# Antibody mutations against a LIM zinc-binding domain-containing protein

The target, a LIM zinc-binding domain-containing protein from Spirochaetales: MKTLVCDVCKRPIQSPLKDRNYFHIEHRDLCEPCKDQLDMSLKPVMRAKHPFNYEWYQRLVMDSIEKAVSKGRF

The starting antibody Fv: VH: QVQLVQSGAEVKKPGASVKVSCKASGYKFEWYIINWMRQAPGQGLEWMGWIFVFFGDTKYADKFQGRVTFTLDTSISTAYMELSRLRSDDTAVYYCARHSYLNNTGLDYWGQGTLVTVSS VL: DVVMTQSPLSLPVTLGQPASISCRSSQSVVEDTGYTSLHWYLQKPGQSPQLLIYKVSNRSSGVPDRFSGSGSGTDFTLKISRVEAEDVGVYYCMQQSFSPATFGQGTKLEIK

Here is the predicted structure of the unmutated complex.
């Protein structure tokens, strides 16, 4: 059967259910723990009261993910 | 199996408040934004604003600023919209919808709608 | 605010014939990254809206391939290659590139 691997921590995602135990964005898949780490890492940015813009926020998120893919964690 | 189930229809008098609930299931509630829209009888859709579930941040359309409040109870995967100082032109069907902002796929799942009738 | 203008507002179509709905924005809705958050929804009679097309031309899951979207800048089009009875309802375009998000006024498609 198909084995899905988290792009950040490189661990297999057991019994993958999109939006429940893994998150898919563009060309990346994140397990639930890594998605939670991403969200926690963005808390300071949200508290800085930036005007929300979908384009800007998506860029911030993807940049964070690509750095984390390189490091194996956030 | 993603589902958004809203609370039932309400009848209110002018000057009152209404609170509509939107219970999510089938996905990680904290991973998405909830948008609120309304539709007056025989009219088009109107965006009211959104709430970031994880962060709790809100954005309200200017015309509703000061009258609308979005809140959450994440323990039961539920979003709320409260509209105060109701007027007869607030009579509408109110919708919640999930937004996958990171994939930019629009409002991919909608609640069934909640009719709020404001009459004297 | 970005005003979304649809035409026509009423669209009677013979079953099996093509249909085309136009959506024009008062300013460009292309985002800095090159994405365009221009979406299309169908509201069938008595139902809540359902997503048809996202980001101009991408069909949502389960949407038949007779639906297609195109356009850029300020001019966008939804096409239905062969209208079926189940396609009856009101079609809305929506932009989410800029706050506040705004909808077109709707196009009511009916079988004549």
């Amino acid at each position: 059967m198909k084995t899905l691997v988290c792009d950040v921590c490189k661990r297999p995602i057991q019994s993958p259910l999109k939006d429940r135990n893994y998150f898919h964005i563009e060309h990346r898949d994140l397990c639930e723990p890594c998605k939670d780490q991403l969200d926690m890492s963005l808390k300071p940015v949200m508290r800085a009261k930036h005007p929300f813009n979908y384009e800007w926020y998506q860029r911030l998120v993807m940049d964070s993910i690509e750095k984390a893919v390189s490091k194996g964690r956030f | 199996q993603v589902q958004l189930v809203q609370s039932g229809a309400e009848v209110k008098k002018p000057g009152a408040s209404v609170k509509v609930s939107c219970k999510a299931s089938g996905y990680k509630f904290e991973w998405y934004i909830i948008n609120w829209m309304r539709q007056a009888p025989g009219q088009g859709l109107e965006w009211m604003g959104w709430i970031f579930v994880f962060f709790g941040d809100t954005k309200y359309a200017d015309k509703f600023q000061g009258r609308v409040t979005f809140t959450l109870d994440t323990s039961i995967s539920t979003a709320y919209m409260e509209l105060s100082r109701l007027r007869s032109d607030d009579t509408a069907v109110y919708y919640c919808a999930r937004h996958s902002y990171l994939n930019n796929t629009g409002l991919d799942y909608w609640g069934q709608g909640t009719l709020v009738t404001v009459s004297s | 605010d970005v005003v979304m203008t649809q035409s026509p507002l009423s669209l009677p179509v013979t079953l099996g014939q093509p249909a085309s709905i136009s959506c024009r924005s008062s300013q460009s809705v292309v985002e800095d990254t090159g994405y365009t958050s221009l979406h299309w929804y169908l509201q069938k009679p008595g139902q809540s809206p359902q997503l048809l097309i996202y980001k101009v031309s991408n069909r949502s899951s389960g949407v038949p391939d007779r639906f297609s979207g195109s356009g850029s800048g300020t001019d966008f089009t939804l096409k239905i290659s062969r209208v079926e009875a189940e396609d009856v309802g009101v079609y809305y375009c929506m932009q989410q590139s800029f706050s506040p998000a705004t909808f077109g006024q709707g196009t009511k498609l009916e079988i004549k």

The prefixes H: and L: mark the antibody's heavy and light chains, and unprefixed residues belong to the target. Numbering is sequential along each chain.

The site mixes hydrophobic and charged surfaces. Phe23 and Ile25 lie on a strand, Phe52 in a loop, and Met46, Tyr54, Tyr57 and Val61 on helices. Acidic groups come from Asp19 in a loop and from the helical Glu32, Asp36, Asp39 and Glu55.

All structures and binding effects here are computed, not measured. Each step mutates the incumbent, the best design so far, and is compared with it.

## Step 1: Aspartate in place of H:Trp31

What does aspartate in place of H:Trp31, in CDR-H1, do?

Prediction: The variant is predicted to bind far worse, and the starting design stays. Tryptophan lies against Asp19, Arg20, Tyr22, Phe23, Glu32 and Lys35, whereas aspartate yields no reliable pose. It probably offers too little surface while adding charge near target acids.

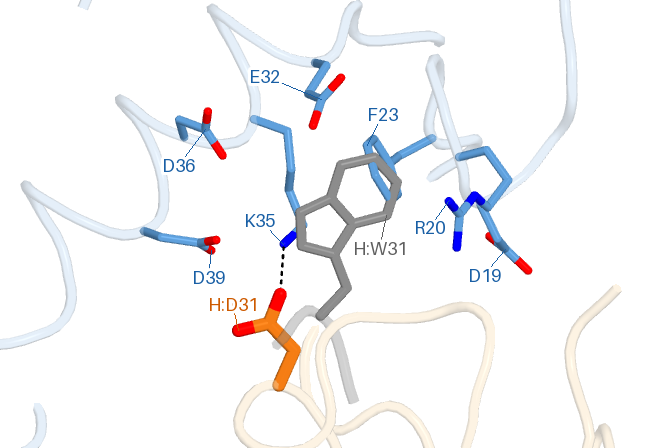
Aspartate (orange) in place of H:Trp31 (gray), with target residues including Asp19, Phe23 and Glu32 in blue. Only one of the repeated predictions is pictured each time, with dashes for its possible hydrogen bonds; the text goes by what most predictions agree on, which may be fewer bonds.

## Step 2: Phenylalanine in place of H:Trp31

How does phenylalanine in place of H:Trp31 fare?

Prediction: Predicted affinity falls steeply, so tryptophan remains. The antibody again cannot be placed with confidence. Aromatic character alone seems insufficient, perhaps because the smaller ring cannot span the patch from Asp19 to Lys35.

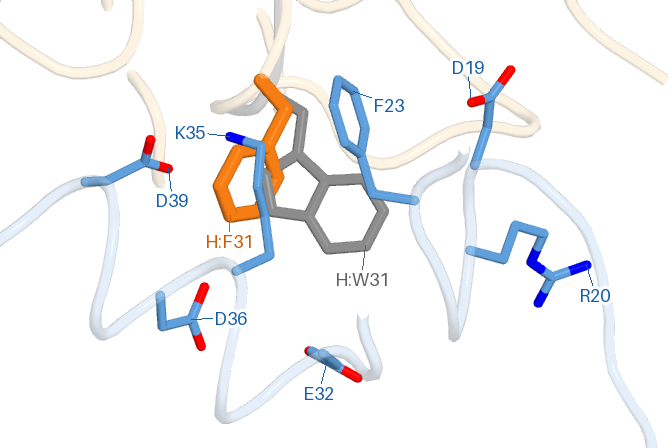
Phenylalanine in place of H:Trp31, overlaid on the earlier pose beside Arg20, Phe23 and Lys35.

## Step 3: Glutamine in place of H:Trp31

What follows from glutamine in place of H:Trp31?

Prediction: This variant is also predicted to bind far worse and is dropped. No dependable pose emerges. Glutamine is neutral and can hydrogen-bond, but it presumably cannot replace the broad, flat face of the indole.

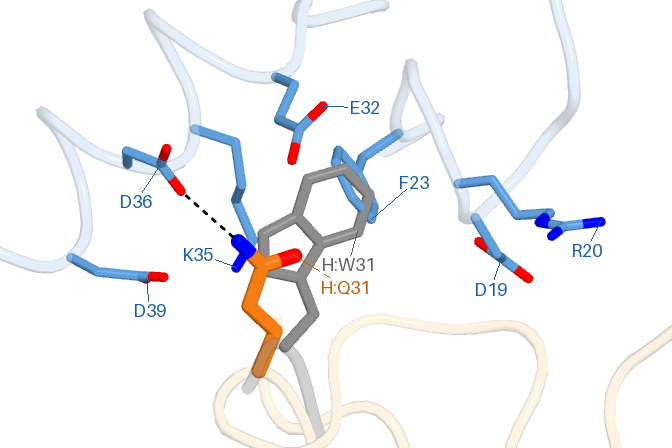
Glutamine in place of H:Trp31, shown with Phe23, Glu32 and Asp36.

## Step 4: Leucine in place of L:Asp32

Does leucine in place of L:Asp32, in CDR-L1, alter binding?

Prediction: Predicted affinity is about the same, and aspartate stays. Leucine removes a negative charge beside Glu55, still touches that residue and adds a backbone hydrogen bond to it. These apparently favorable changes do not explain the lack of gain.

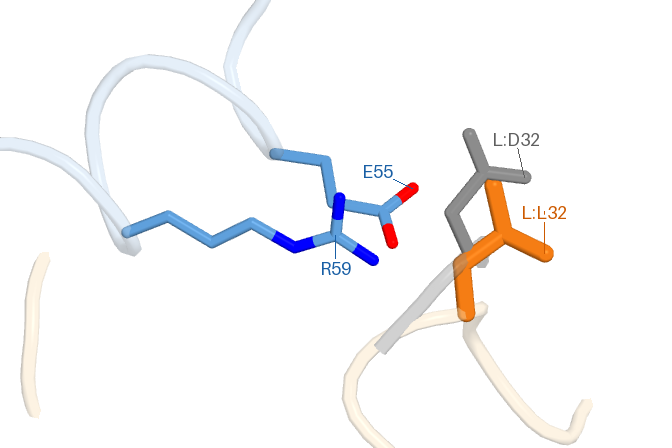
Leucine in place of L:Asp32, with Glu55 and Arg59.

## Step 5: Aspartate in place of H:Ser100

In CDR-H3, what comes of aspartate in place of H:Ser100?

Prediction: Predicted affinity rises, making this the incumbent. Serine has no consistent target contact, and aspartate only grazes Phe23. Elsewhere, H:Tyr32 meets Phe23, L:Thr33 and L:Tyr35 gain contacts with Glu55, and L:Asp32 no longer sits against that acid. The benefit may therefore be indirect.

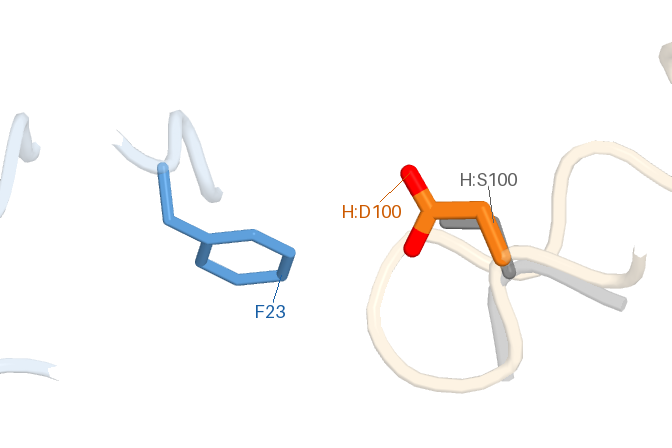
Aspartate in place of H:Ser100, with Phe23.

## Step 6: Tyrosine in place of H:Phe52

How does tyrosine in place of H:Phe52, in CDR-H2, compare?

Prediction: It is predicted to bind worse and is set aside. Phenylalanine nestles among the target's Met46, Phe52 and Tyr57, but tyrosine keeps only Met46, and H:Trp50 also loses the target's Phe52. The added hydroxyl probably fits poorly in this hydrophobic cluster.

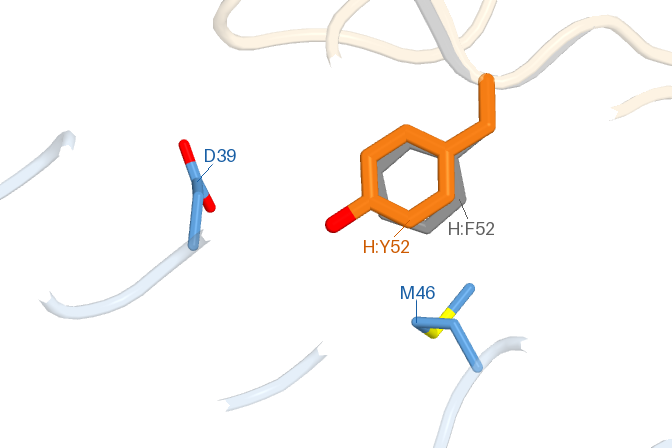
Tyrosine in place of H:Phe52 near Asp39 and Met46, with the old binder overlaid on the new pose.

## Step 7: Arginine in place of L:Glu31

What is the effect of arginine in place of L:Glu31, in CDR-L1?

Prediction: The variant is predicted to bind better and becomes the incumbent. Glutamate holds a negative charge near Glu55, while arginine rests against that residue and forms a salt bridge. Turning repulsion into attraction is the likely reason for the gain.

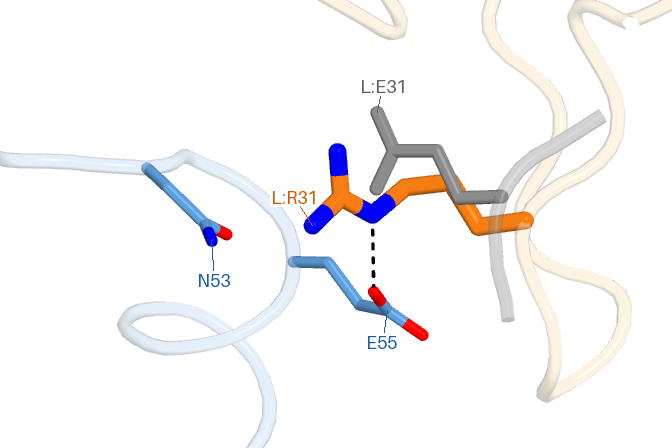
Arginine in place of L:Glu31, with Asn53 and Glu55.

## Step 8: Tyrosine in place of H:Phe55

What happens with tyrosine in place of H:Phe55, in CDR-H2?

Prediction: Predicted binding holds level, so the incumbent stands. Phenylalanine contacts Leu42, Lys43, Met46 and Tyr57. Tyrosine gives up Leu42 but hydrogen-bonds to Tyr57 and the Asp39 backbone, which may offset the lost packing.

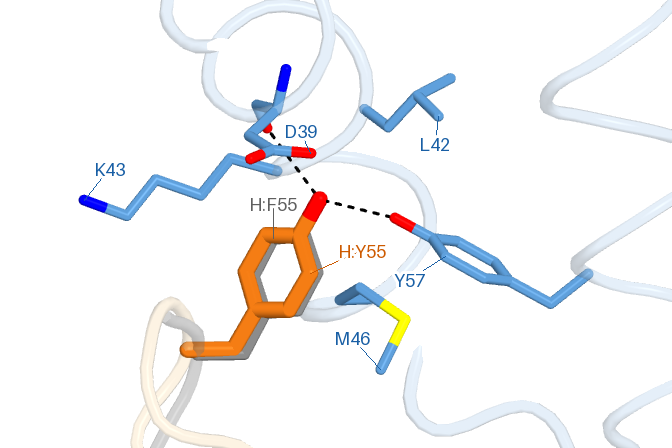
Tyrosine in place of H:Phe55, among Asp39, Leu42, Lys43, Met46 and Tyr57.

## Step 9: Aspartate in place of L:Thr33

How does binding respond to aspartate in place of L:Thr33, in CDR-L1?

Prediction: Predicted affinity falls, and threonine is kept. Aspartate gains a salt bridge with Arg59 but forfeits threonine's hydrogen bond and packing with Glu55. H:Phe52 also loses Met46. The new ion pair apparently does not repay these losses.

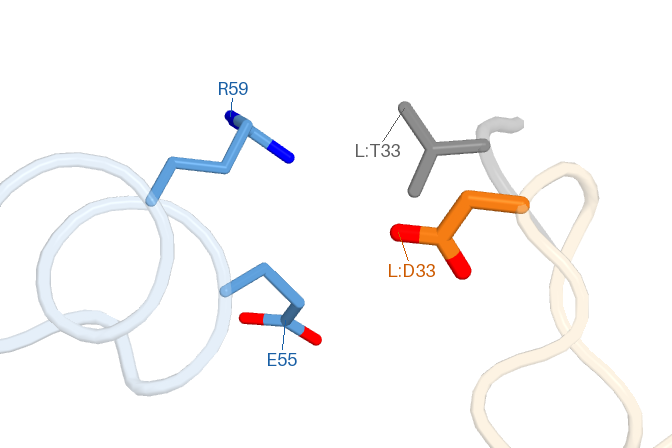
Aspartate in place of L:Thr33, with Glu55 and Arg59.

## Step 10: Phenylalanine in place of H:Tyr32

What does phenylalanine in place of H:Tyr32, in CDR-H1, bring?

Prediction: Predicted affinity rises, and the mutation is carried forward. The ring still touches Asp19 and Phe23, but its hydrogen bond to Asp19 is gone, and H:Asp100 now lies near that acid. The hydroxyl seems dispensable, though the contacts do not account for the improvement.

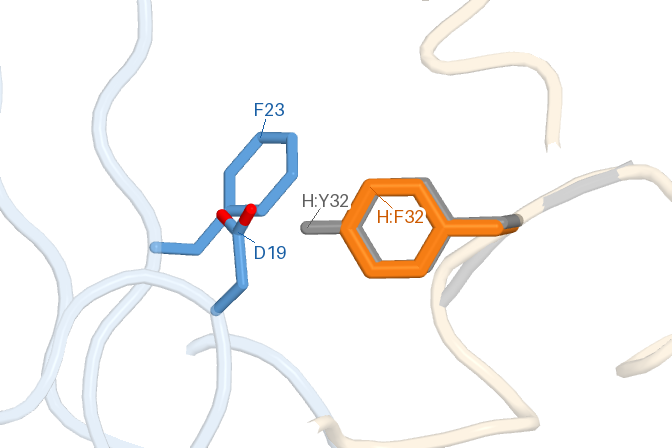
Phenylalanine in place of H:Tyr32, beside Asp19 and Phe23.

## Step 11: Arginine in place of H:Trp31

How does arginine in place of H:Trp31 perform?

Prediction: It is predicted to bind worse, so tryptophan stays. Arginine keeps Phe23 and forms salt bridges with Asp36 and Asp39, but approaches the positive Lys35. It loses the rest of tryptophan's packing, which in this incumbent includes Asn21. Charge pairing seems only a partial substitute for the indole's coverage.

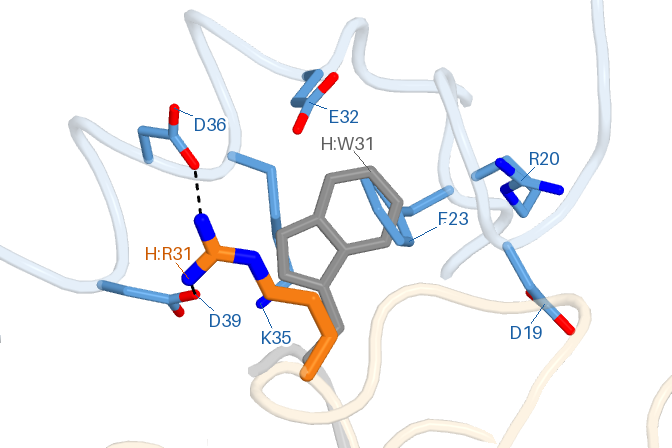
Arginine in place of H:Trp31, with Phe23, Lys35, Asp36 and Asp39.

## Step 12: Histidine in place of H:Asn103

Does histidine in place of H:Asn103, in CDR-H3, make a difference?

Prediction: Predicted affinity hardly moves, and asparagine remains. Both side chains touch Ile25 and hydrogen-bond to the His24 backbone, which may be what this position needs. Histidine adds contact with Phe23, while H:Phe32 loses that residue and H:Arg98 loses its salt bridge to Asp19.

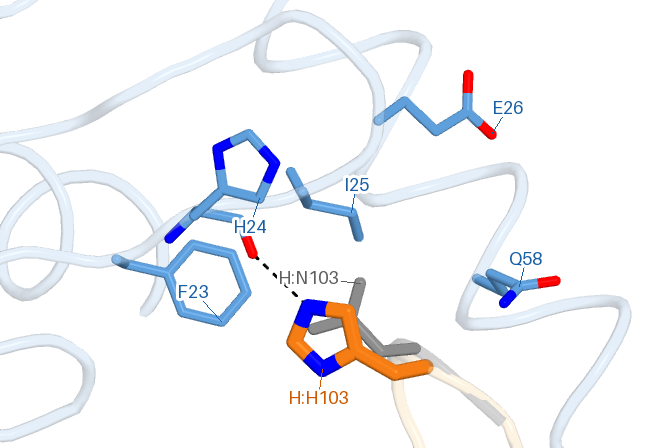
Histidine in place of H:Asn103, alongside Phe23, His24 and Ile25.

## Step 13: Isoleucine in place of H:Asn103

What about isoleucine in place of H:Asn103?

Prediction: The variant is predicted to bind far worse and is discarded. Isoleucine merely brushes His24, losing the hydrogen bond and the Ile25 contact. Together with the histidine result, this suggests that the strand's backbone calls for a polar partner.

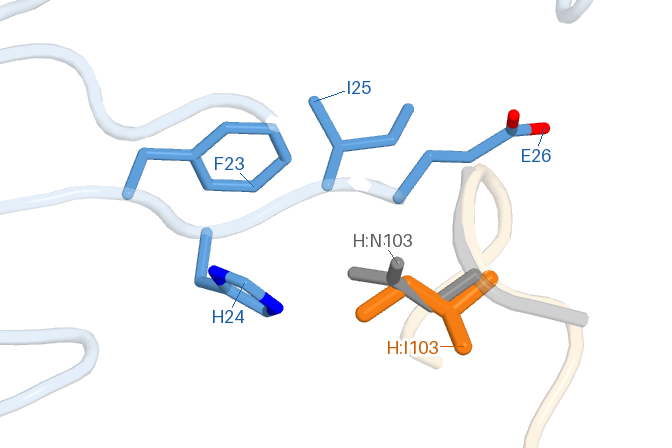
Isoleucine in place of H:Asn103, with His24, Ile25 and Glu26.

## Step 14: Arginine in place of H:Lys28

In CDR-H1, how does arginine in place of H:Lys28 compare?

Prediction: The two are predicted to bind about equally, and lysine stays. Arginine preserves the main-chain hydrogen bond with Asp19 and the salt bridges with Glu32 and Asp36, adding contact with Arg20. Either long, positive side chain appears to suit these acids.

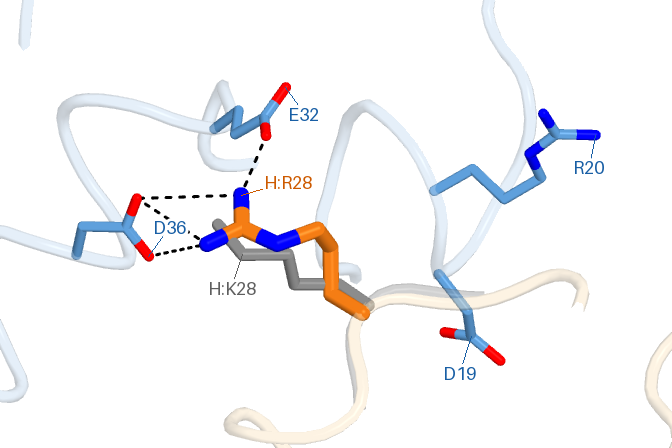
Arginine in place of H:Lys28, with Asp19, Arg20, Glu32 and Asp36.

## Step 15: Aspartate in place of H:Gly26

What results from aspartate in place of H:Gly26, in CDR-H1?

Prediction: Predicted affinity is essentially unchanged, and glycine is retained. Each residue makes only glancing contact with Arg20. The position is probably too peripheral for the added charge to form a useful pair.

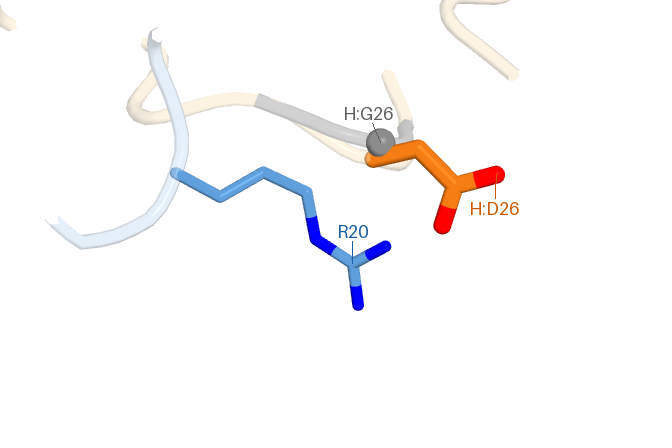
Aspartate in place of H:Gly26, near Arg20.

## Step 16: Glutamate in place of H:Leu102

How does glutamate in place of H:Leu102, in CDR-H3, fare?

Prediction: Predicted affinity falls, leaving the incumbent as it is. Glutamate retains leucine's contacts with Phe23, Ile25, Tyr57 and Val61 and the backbone hydrogen bond to Gln58. It pairs with Lys35 but also approaches Asp39. Placing a carboxylate in this hydrophobic pocket probably costs more than the salt bridge returns.

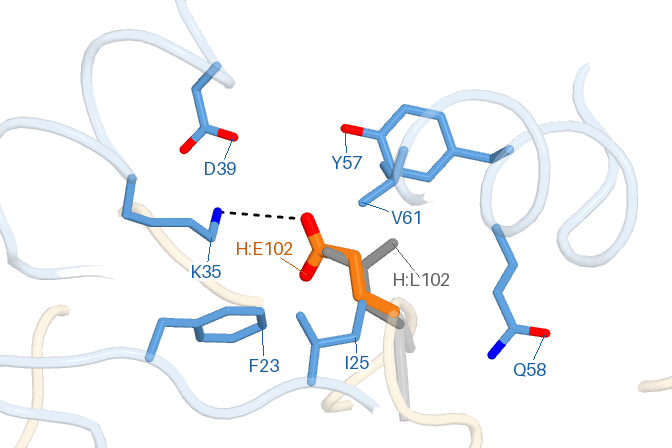
Glutamate in place of H:Leu102, among Phe23, Ile25, Lys35, Asp39 and Tyr57.

## Step 17: Tryptophan in place of H:Arg98

What does tryptophan in place of H:Arg98, in CDR-H3, do?

Prediction: It is predicted to bind far worse, so arginine stays. The salt bridge with Asp19 disappears, and tryptophan finds no lasting partner. The antibody shifts, gaining some contacts but taking H:Tyr27 and H:Lys28 off Asp19. Since step 12 loses the same bridge with little net effect, tryptophan's bulk may share the blame.

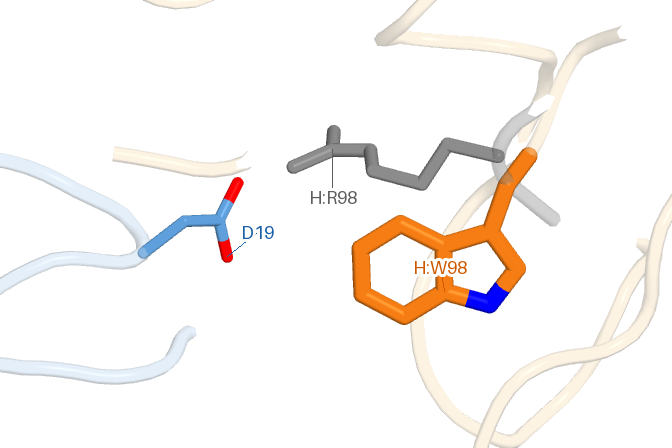
Tryptophan in place of H:Arg98, with Asp19.

## Step 18: Arginine in place of H:Phe54

What follows from arginine in place of H:Phe54, in CDR-H2?

Prediction: Predicted binding is much the same, and phenylalanine remains. The ring lies against Asp39, Met40 and Lys43, whereas arginine keeps only Asp39 among these and forms salt bridges with it and Asp36. Electrostatic gains seem to balance the lost packing.

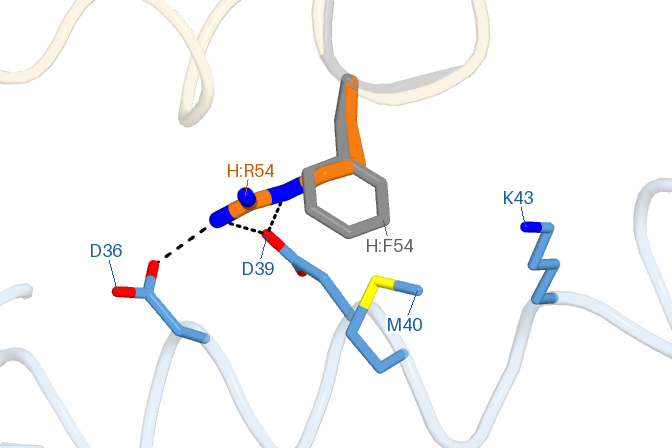
Arginine in place of H:Phe54, with Asp36, Asp39, Met40 and Lys43.

## The resulting design

The best design overall: VH: QVQLVQSGAEVKKPGASVKVSCKASGYKFEWFIINWMRQAPGQGLEWMGWIFVFFGDTKYADKFQGRVTFTLDTSISTAYMELSRLRSDDTAVYYCARHDYLNNTGLDYWGQGTLVTVSS VL: DVVMTQSPLSLPVTLGQPASISCRSSQSVVRDTGYTSLHWYLQKPGQSPQLLIYKVSNRSSGVPDRFSGSGSGTDFTLKISRVEAEDVGVYYCMQQSFSPATFGQGTKLEIK

It carries aspartate in place of H:Ser100, arginine in place of L:Glu31 and phenylalanine in place of H:Tyr32. It is predicted to bind far better than the start, and its interface is modelled with confidence.

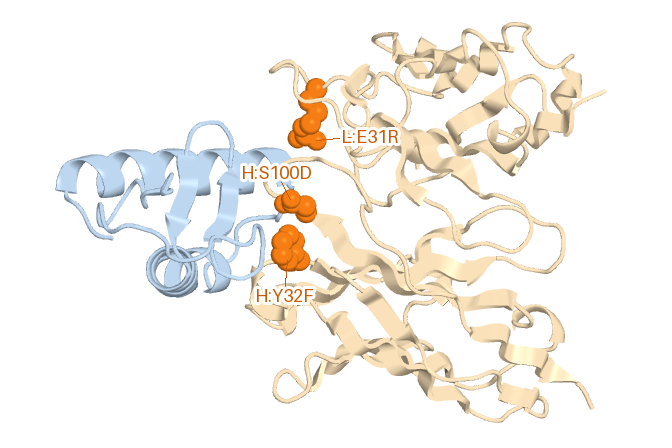
The whole final complex, with the target pale blue, the antibody pale orange and the side chains that differ from the start as orange spheres.

## What this target wants from a binder

The predictions favor a hydrophobic center supplied by the heavy chain: H:Trp31 across the patch around Phe23, H:Phe52 against Met46, Phe52 and Tyr57, and H:Leu102 among Phe23, Ile25, Tyr57 and Val61. They also favor H:Phe32 and H:Asp100, for less evident reasons.

Around that center, they favor positive side chains facing the target's acids: H:Arg98 at Asp19, L:Arg31 at Glu55, and H:Lys28 or arginine at Glu32 and Asp36. Hydrogen bonds from L:Thr33 to Glu55 and from H:Asn103 or histidine to the His24 backbone complete the pattern. H:Gly26, H:Phe54, H:Phe55 and L:Asp32 each tolerate the one alternative tried.

The predictions argue against replacing H:Trp31, adding a hydroxyl to H:Phe52, putting an acid in place of H:Leu102 or L:Thr33, and exchanging H:Arg98 or H:Asn103 for a bulky hydrophobic residue. A new salt bridge looks most useful where it removes a repulsion, and brings no predicted gain here when it displaces well-suited packing or a hydrogen bond.